A lysine stands out among the greasy side chains on one face of the DUF3861 domain-containing protein from Desulfobaculum bizertense. That face is the target site for an 89-residue minibinder. All structures and outcomes here come from computation, with nothing measured at the bench.

Target: MKHTYRVALKELALSQKGAGRSLQFEFGSHDDVFAILERLSGNDALDEDTRAALIVGVKTLGSALLSNPKSPEMSQLLPHFKGLMMELKAVFTENP

Starting binder: GEEFDRIILLLSAAVADYGGFSENLDEAFDALDAVIEAARDEEDVDEELDALDSALAEAFEDDPGAREAVRDLLEDLREEGSPRIVESQ

Co-folded model of the target and the binder:
């Protein structure tokens, strides 16, 4: 089953009149990102915000790269993305 | 050629991305390496592609959507890996 997500980014107003800037975009993934986050929530090695940033970050990045298969710029990033995912999976997996 | 190499990169990245942080990808990446090595040696890759298909089916057994998506890329590889279909060198 393919999932579709909407990401909302809102700048928190620090200086002026509560008017933070914002953007939204949608991405698709074959992964249930929320189930992944729930499964990994028992891992105490990283705080919750760091885990969420990592997981949401790589799923949005993967979607962008894989949705542009004919872009030479995106293709040059694919081996680096693969390496990042393999290392990140090792971080989240308890190995002896 | 170039299209085969591009599809290999896409498939490798998709396999790494999909799987929900499972560790059951070793056989799939081993099979991918075998496809790359056979193609580099200008050998028929049909056997290596069959092994890759089996490894991907096992890796994504519980995720039919991911399985279908990686299989579509595998079919593209089969078409590009055929020496008799290539119009240019």
């Amino acid at each position: 089953m393919k999932h579709t997500y909407r990401v909302a980014l809102k700048e928190l107003a620090l200086s002026q009149k509560g008017a933070g800037r914002s953007l939204q975009f949608e991405f698709g993934s074959h992964d249930d990102v929320f189930a992944i986050l729930e499964r990994l929530s028992g891992n105490d090695a990283l705080d919750e915000d760091t885990r969420a940033a990592l997981i949401v970050g790589v799923k949005t990045l993967g979607s962008a790269l894989l949705s542009n298969p004919k872009s030479p710029e995106m293709s040059q990033l694919l081996p680096h993305f693969k390496g990042l995912m393999m290392e990140l999976k090792a971080v989240f997996t308890e190995n002896p | 050629g170039e299209e085969f190499d591009r599809i290999i990169l896409l498939l490798s990245a998709a396999v790494a991305d999909y799987g929900g942080f499972s560790e059951n990808l070793d056989e799939a990446f081993d099979a991918l390496d075998a496809v790359i090595e056979a193609a580099r040696d200008e050998e028929d890759v049909d056997e290596e592609l069959d092994a890759l298909d089996s490894a991907l089916a096992e890796a994504f057994e519980d995720d039919p959507g991911a399985r279908e998506a990686v299989r579509d890329l595998l079919e593209d590889l089969r078409e590009e890996g055929s020496p008799r279909i290539v119009e240019s060198q």

The lysine is the target's Lys59. The binder lays its first helix and the following loop across the site. Each variant is built on the incumbent, the best design so far, and compared with it. Replaced residues always belong to the binder, and the residues they touch belong to the target.

## Positions 25, 29 and 65

Problem: Leu25 grazes Lys89, Phe29 rests on Lys82 and Met86, and Gly65 brushes Met1 and His30. Are Leu25→Val, Phe29→Asn and Gly65→Asp predicted to help or hurt?

Solution: They help in the model, and this variant becomes the incumbent. Asn29 trades packing for a hydrogen bond to Lys82, while Val25 and Asp65 remain marginal. A polar partner may suit that lysine, though the three replacements share the credit.

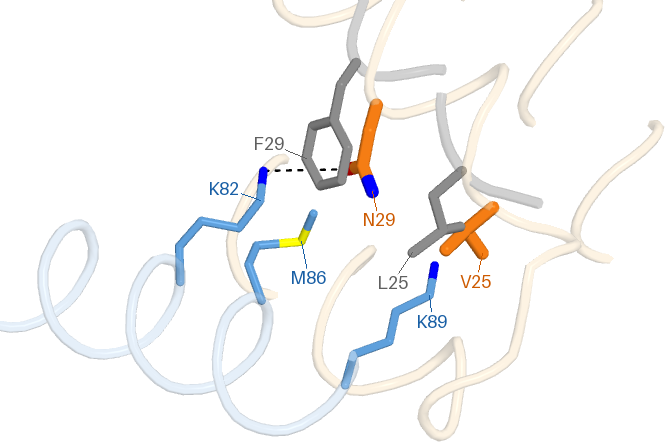
Phe29→Asn and Leu25→Val, old side chains gray and new ones orange, with the target's Lys82, Met86 and Lys89 in blue. Each close-up shows one of several predicted models, with close polar atoms joined by dashes; the text follows the consensus of the predictions, so the two can differ.

## Positions 17, 18 and 23

Problem: Asp17 forms a salt bridge with Lys59, Tyr18 lies against His30 and Leu66, and Glu23 grazes Lys89. Where do Asp17→Met, Tyr18→Lys and Glu23→Arg leave predicted binding?

Solution: Far behind the incumbent, with no reliable model of the complex. Removing the acid and adding positive charge probably suits this lysine-rich site poorly.

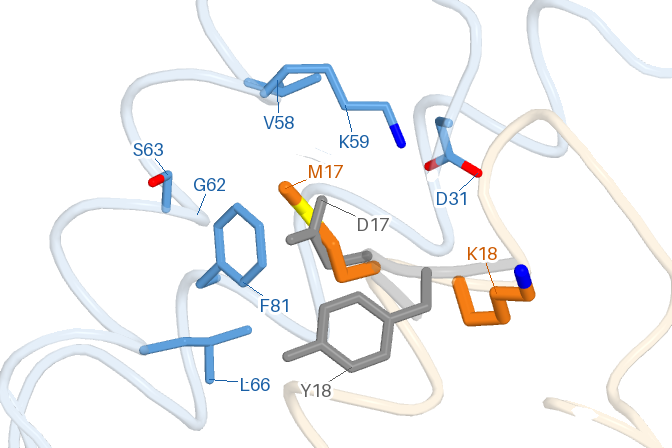
Asp17→Met and Tyr18→Lys near the target's Asp31, Lys59 and Leu66.

## Positions 6, 10 and 17

Problem: Arg6 hydrogen-bonds to the backbone of Pro69, Leu10 covers Pro69 and Leu78, and Asp17 pairs with Lys59. Do Arg6→Tyr, Leu10→His and Asp17→Ala tighten or loosen the modelled complex?

Solution: They loosen it greatly, and the binder's placement becomes uncertain. Alanine cannot form the salt bridge, and histidine is likely too polar for leucine's patch.

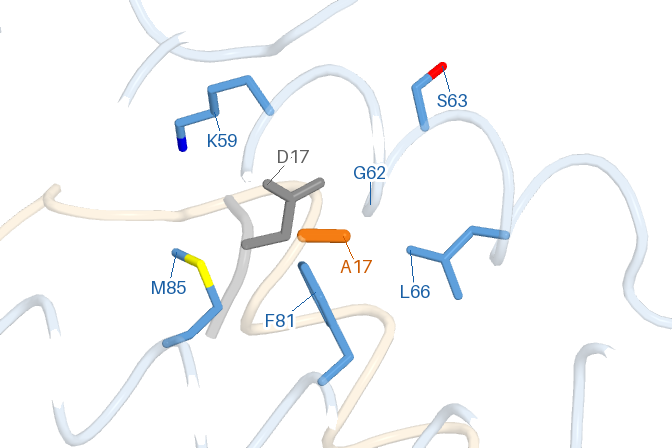
Asp17→Ala with the target's Lys59, Leu66 and Phe81.

## Positions 18, 22 and 23

Problem: Tyr18 contacts His30 and Leu66, Ser22's backbone hydrogen-bonds to Lys89, and Glu23 skims that same lysine. Do Tyr18→Phe, Ser22→Asp and Glu23→Leu make a weaker predicted binder?

Solution: No, a stronger one in the model, and all three carry forward. Phe18 keeps both ring contacts, Asp22 forms a salt bridge with Arg39 despite the target's nearby Asp31, and the backbones of Gly20 and Leu23 bond to Lys89. The added charge pair plausibly helps secure the loop, though it is not tested alone.

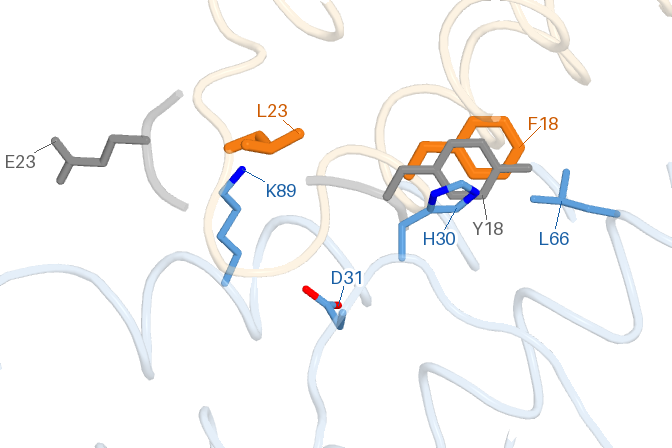
Tyr18→Phe and Glu23→Leu with the target's His30, Leu66 and Lys89.

## Positions 18, 20 and 25

Problem: Phe18 leans on His30 and Leu66, Gly20's backbone bonds to Lys89, and Val25 grazes Met86 and Lys89. With Phe18→Leu, Gly20→Asp and Val25→Phe, is binding predicted to be more or less avid?

Solution: Much less avid, the model says. Asp20 pairs with Arg39 and Phe25 meets Lys89, but Leu18 misses Leu66. The backbone bonds to Lys89 move from binder positions 20 and 23 to 16 and 18, suggesting that the loop sits differently without its flexible glycine.

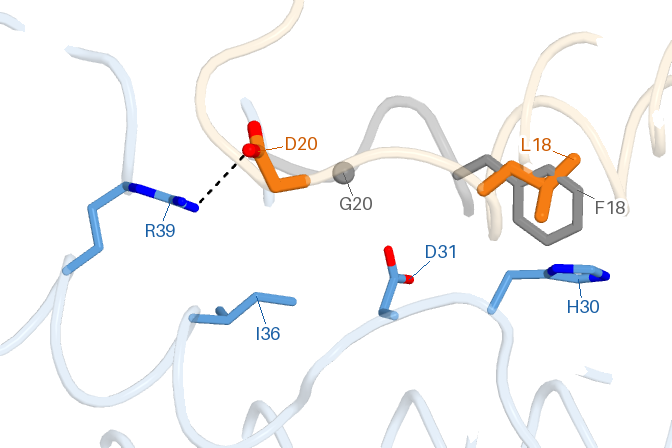
Gly20→Asp and Phe18→Leu near the target's His30 and Arg39, with the old binder laid onto the new pose.

## Positions 18, 62 and 63

Problem: Phe18 spans His30 and Leu66, Asp62 has no lasting partner, and Asp63 hydrogen-bonds to His30 and the backbone of Met1. Are Phe18→Thr, Asp62→Asn and Asp63→Glu a predicted improvement or a liability?

Solution: A large liability. Thr18 only brushes His30 and Asp31, Asn62 stays unengaged, and Glu63 loses both hydrogen bonds. Threonine seems too small to stand in for a ring, and glutamate may overshoot aspartate's partners.

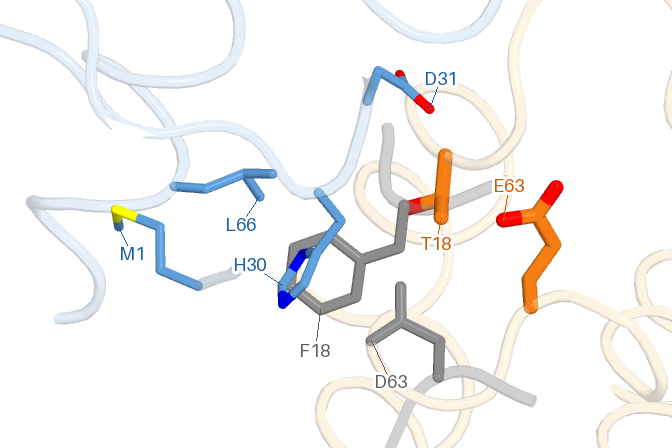
Phe18→Thr and Asp63→Glu with the target's Met1, His30 and Leu66.

## Positions 14, 21 and 62

Problem: Ala14 touches Leu66, and Asp62 has no steady contact. Phe21 nestles among Ile36, Ile55, Val58, Met85, Leu88, Lys89 and Phe92. Should we expect Ala14→Tyr, Phe21→Ile and Asp62→Phe to help or hurt?

Solution: They hurt badly in the model. Tyr14 still touches Leu66 and Phe62 finds no partner. Ile21 picks up Leu40 but loses Val58, Met85 and Lys89, so it probably underfills the hydrophobic pocket.

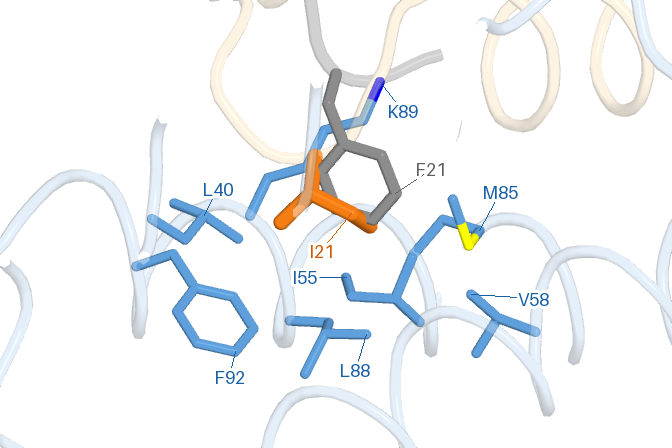
Phe21→Ile among the target's Ile55, Val58, Met85, Leu88 and Phe92.

## Positions 22, 23 and 66

Problem: Asp22 pairs with Arg39, Leu23's backbone bonds to Lys89, and the binder's Ala66 rests on His30. Where does a variant with Asp22→Glu, Leu23→Phe and Ala66→Leu stand in predicted binding?

Solution: Far behind the incumbent. Each new residue keeps its predecessor's main contact, so these contacts do not explain the drop. Elsewhere, Gly20 lets go of Lys89 and Phe21 of Val58, hinting that the extra bulk shifts the loop.

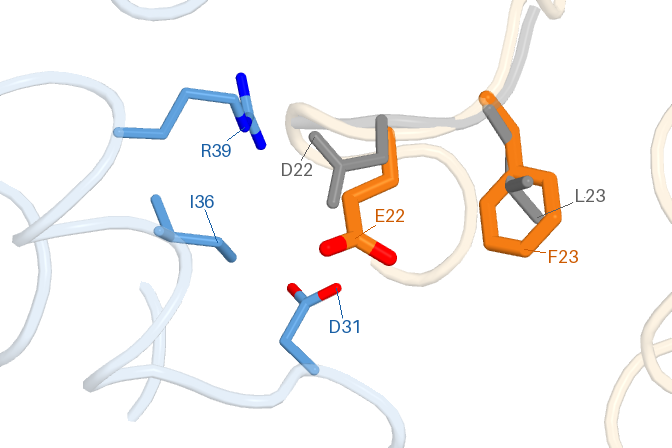
Asp22→Glu and Leu23→Phe with the target's Asp31, Ile36 and Arg39.

## Positions 13, 17 and 62

Problem: Ala13 sits against Leu78 and Phe81, Asp17 pairs with Lys59, and Asp62 makes no regular contact. In the model, do Ala13→Asp, Asp17→Glu and Asp62→Asn tighten or loosen the complex?

Solution: They loosen it. Glu17 preserves the salt bridge, and Asp13 hydrogen-bonds to the backbone of Lys82, but Asp13 also holds a charge against Leu78 and Phe81, a likely cost. Asn62 remains idle, and its neighbor Asp63 loses the bond to Met1.

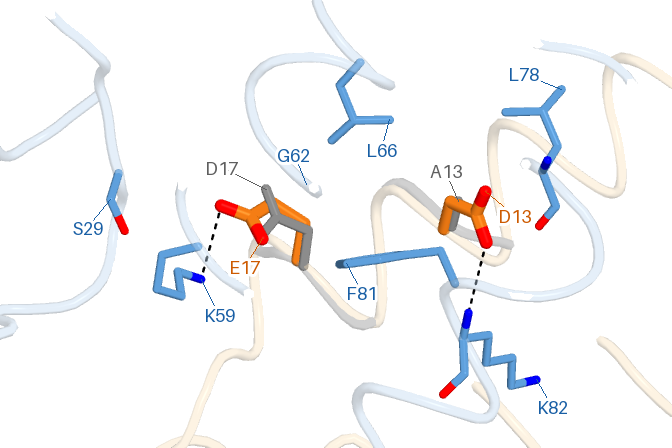
Asp17→Glu and Ala13→Asp with the target's Lys59, Leu78, Phe81 and Lys82.

## Positions 18, 23 and 29

Problem: Phe18 contacts His30 and Leu66, Leu23's backbone bonds to Lys89, and Asn29 bonds to Lys82. Do Phe18→Tyr, Leu23→Glu and Asn29→Leu make a weaker predicted binder?

Solution: Yes, the model finds it weaker. Tyr18 packs as before, but Glu23 and Gly20 lack the backbone bonds to Lys89, and Leu29 leaves Lys82 for Met86. Losing hydrogen bonds to both lysines is the likely reason.

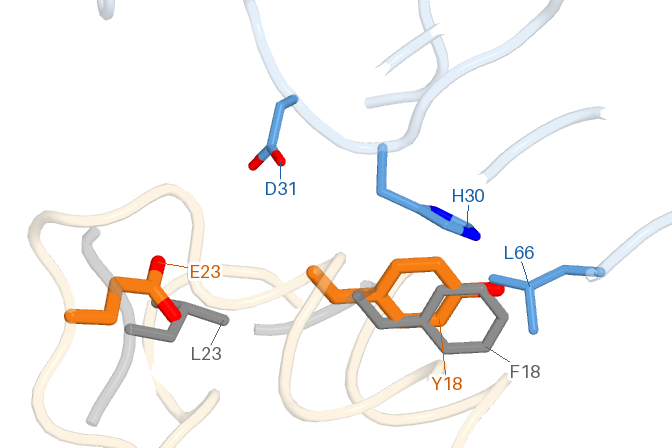
Phe18→Tyr and Leu23→Glu with the target's His30, Asp31 and Leu66.

## Positions 10, 14 and 23

Problem: Leu10 covers Pro69 and Leu78, Ala14 meets Leu66, and Leu23's backbone holds Lys89. Is a variant with Leu10→Phe, Ala14→Val and Leu23→Gly expected to bind more or less avidly?

Solution: Far less avidly, by prediction. Phe10 now joins Val14 on the target's Leu66, while Gly23 loses the backbone bond. The binder's Asn29 also releases Lys82, so the larger side chains may be nudging the helix out of position.

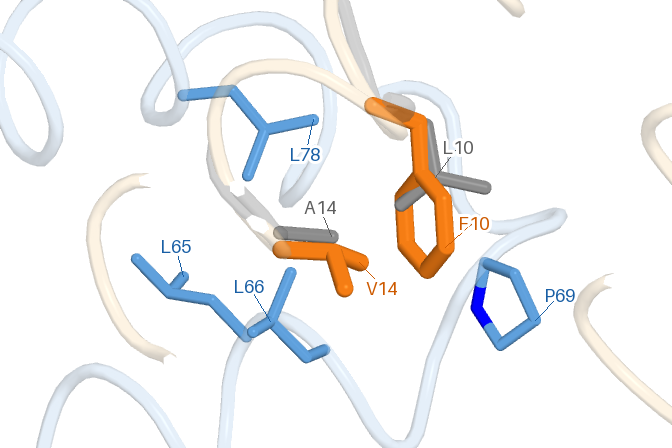
Leu10→Phe and Ala14→Val with the target's Leu66, Pro69 and Leu78.

## Positions 6, 10 and 17, other side chains

Problem: Arg6 now only skims Pro69, Lys70 and Ser75, Leu10 lies on Pro69 and Leu78, and Asp17 pairs with Lys59. Do Arg6→Val, Leu10→Tyr and Asp17→Ser improve predicted binding, or are they a liability?

Solution: They are a serious liability in the model. Val6 remains peripheral, and Tyr10 reaches Leu66 while the binder's Ala14 loses it. Ser17 keeps a backbone bond to Lys59 but has no salt bridge, suggesting that the charge itself matters.

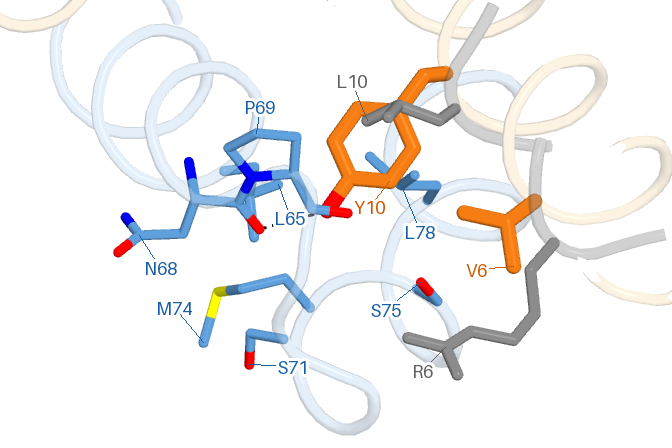
Leu10→Tyr and Arg6→Val with the target's Pro69, Ser75 and Leu78.

## Positions 9, 10 and 13

Problem: Leu9 touches Pro79, Leu10 touches Pro69 and Leu78, and Ala13 touches Leu78 and Phe81. Are Leu9→Phe, Leu10→Ala and Ala13→Ile predicted to help or hurt?

Solution: They hurt greatly. Phe9 leaves Pro79 for a patch including Pro69 and Met74, Ile13 adds the target's Leu65 and Leu66, and Ala10 makes almost no contact. Ala14 and Asp17 both lose Leu66, so the new packing seems to come at the price of a displaced helix.

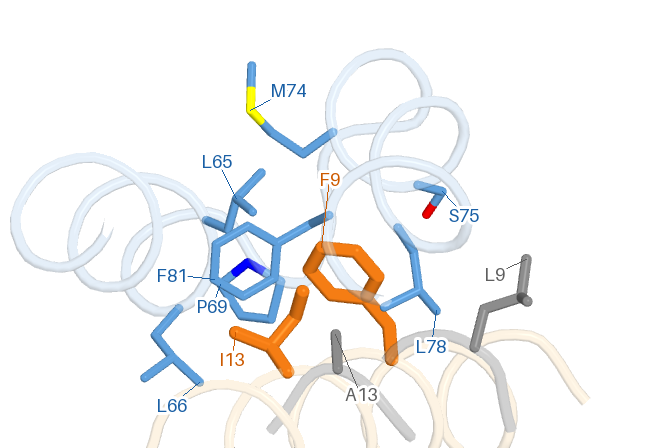
Leu9→Phe and Ala13→Ile with the target's Leu65, Leu66, Pro69 and Leu78.

## Positions 16, 22 and 66

Problem: Ala16 fits against Lys82 and Met85, Asp22 pairs with Arg39, and the binder's Ala66 meets His30. Where do Ala16→Lys, Asp22→Glu and Ala66→Met put the variant in predicted binding?

Solution: Far behind the incumbent, without a trustworthy bound structure. One plausible cause is Lys16, which would bring bulk and positive charge right beside the target's Lys82.

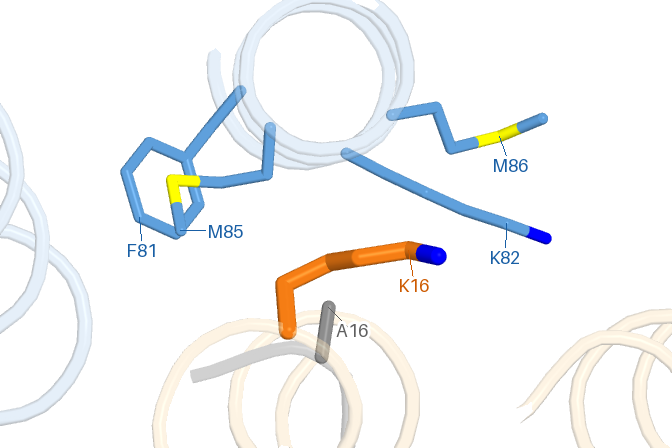
Ala16→Lys with the target's Phe81, Lys82, Met85 and Met86.

## Positions 7, 29 and 65

Problem: Ile7 has no steady partner, Asn29 hydrogen-bonds to Lys82, and Asp65 grazes Lys2 and His30. Do Ile7→Ala, Asn29→Leu and Asp65→Gly tighten or loosen the modelled complex?

Solution: They loosen it. Ala7 stays clear of the target and Gly65 only brushes His30. Leu29 lies on Lys82 and Met86 without a hydrogen bond, which again suggests that a polar side chain serves better there.

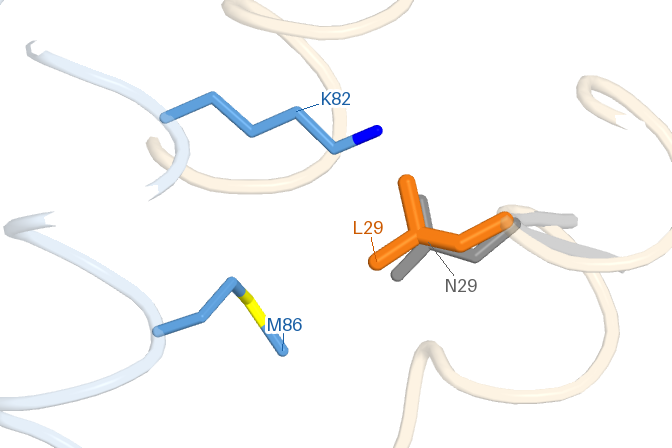
Asn29→Leu with the target's Lys82 and Met86.

## Positions 10, 17 and 21

Problem: Leu10 rests on Pro69 and Leu78, Asp17 pairs with Lys59, and Phe21 fills the hydrophobic pocket. Do Leu10→Lys, Asp17→Trp and Phe21→Tyr make a weaker predicted binder?

Solution: Yes, far weaker, and the model settles on no dependable arrangement. Each replacement could contribute, by putting a charge on a greasy patch, removing the salt bridge or burying a hydroxyl.

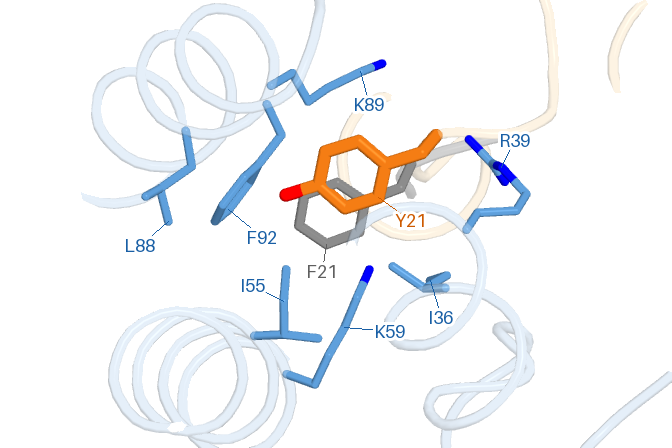
Phe21→Tyr among the target's Ile36, Ile55, Leu88 and Phe92.

## Positions 14, 16 and 20

Problem: Ala14 meets Leu66, Ala16 meets Lys82 and Met85, and Gly20's backbone bonds to Lys89. With Ala14→Ile, Ala16→Trp and Gly20→Asn, is predicted binding more or less avid?

Solution: Much less avid, with no convincing model of the complex. All three enlarge small residues close to the target, so crowding is the likely explanation.

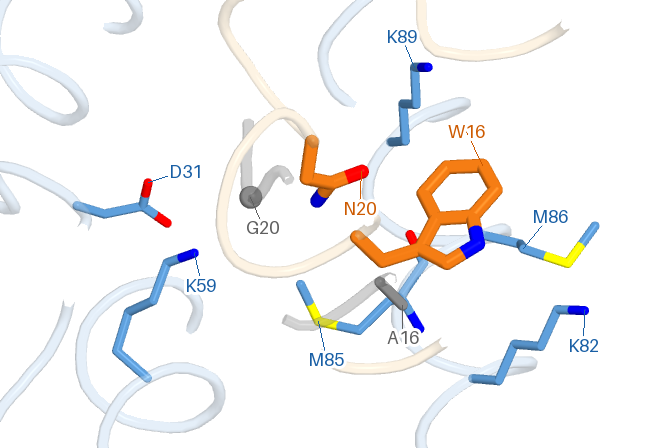
Ala16→Trp and Gly20→Asn with the target's Lys82, Met85 and Lys89.

## What the target wants

The best design overall carries Tyr18→Phe, Ser22→Asp, Glu23→Leu, Leu25→Val, Phe29→Asn and Gly65→Asp. It is predicted to bind better than the start, and its interface is modelled with confidence.

Final binder: GEEFDRIILLLSAAVADFGGFDLNVDEANDALDAVIEAARDEEDVDEELDALDSALAEAFEDDPDAREAVRDLLEDLREEGSPRIVESQ

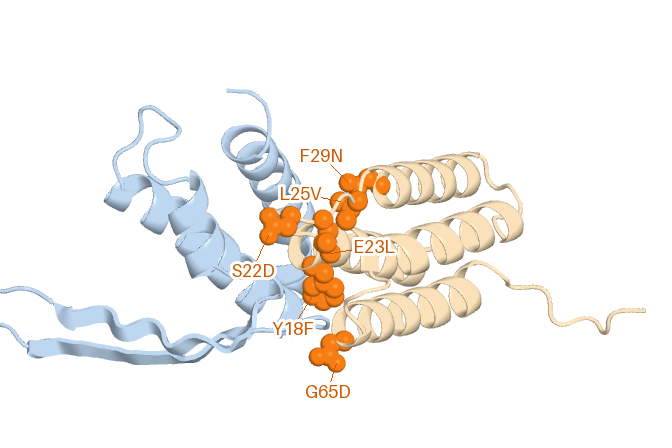
The whole final complex, with the target pale blue, the binder pale orange and side chains that differ from the start as orange spheres.

Because replacements come in groups, preferences at single positions are inferences. The predictions favor a hydrophobic core on the binder: Phe21 in the pocket around the target's Ile55, Leu88 and Phe92, an aromatic ring at position 18 against His30 and Leu66, and Leu10 over Pro69 and Leu78.

Around that core, they favor well-matched polar partners. The binder's Asp17 meets Lys59, Asp22 meets Arg39, Asn29 meets Lys82 and Asp63 meets His30, while the backbones of Gly20 and Leu23 hold Lys89.

They also favor keeping the binder small at Ala13, Ala14, Ala16, Gly20 and Ala66. The changes to avoid are adding bulk at those spots, removing the acid at position 17, and placing charge on hydrophobic patches or positive charge beside the target's lysines.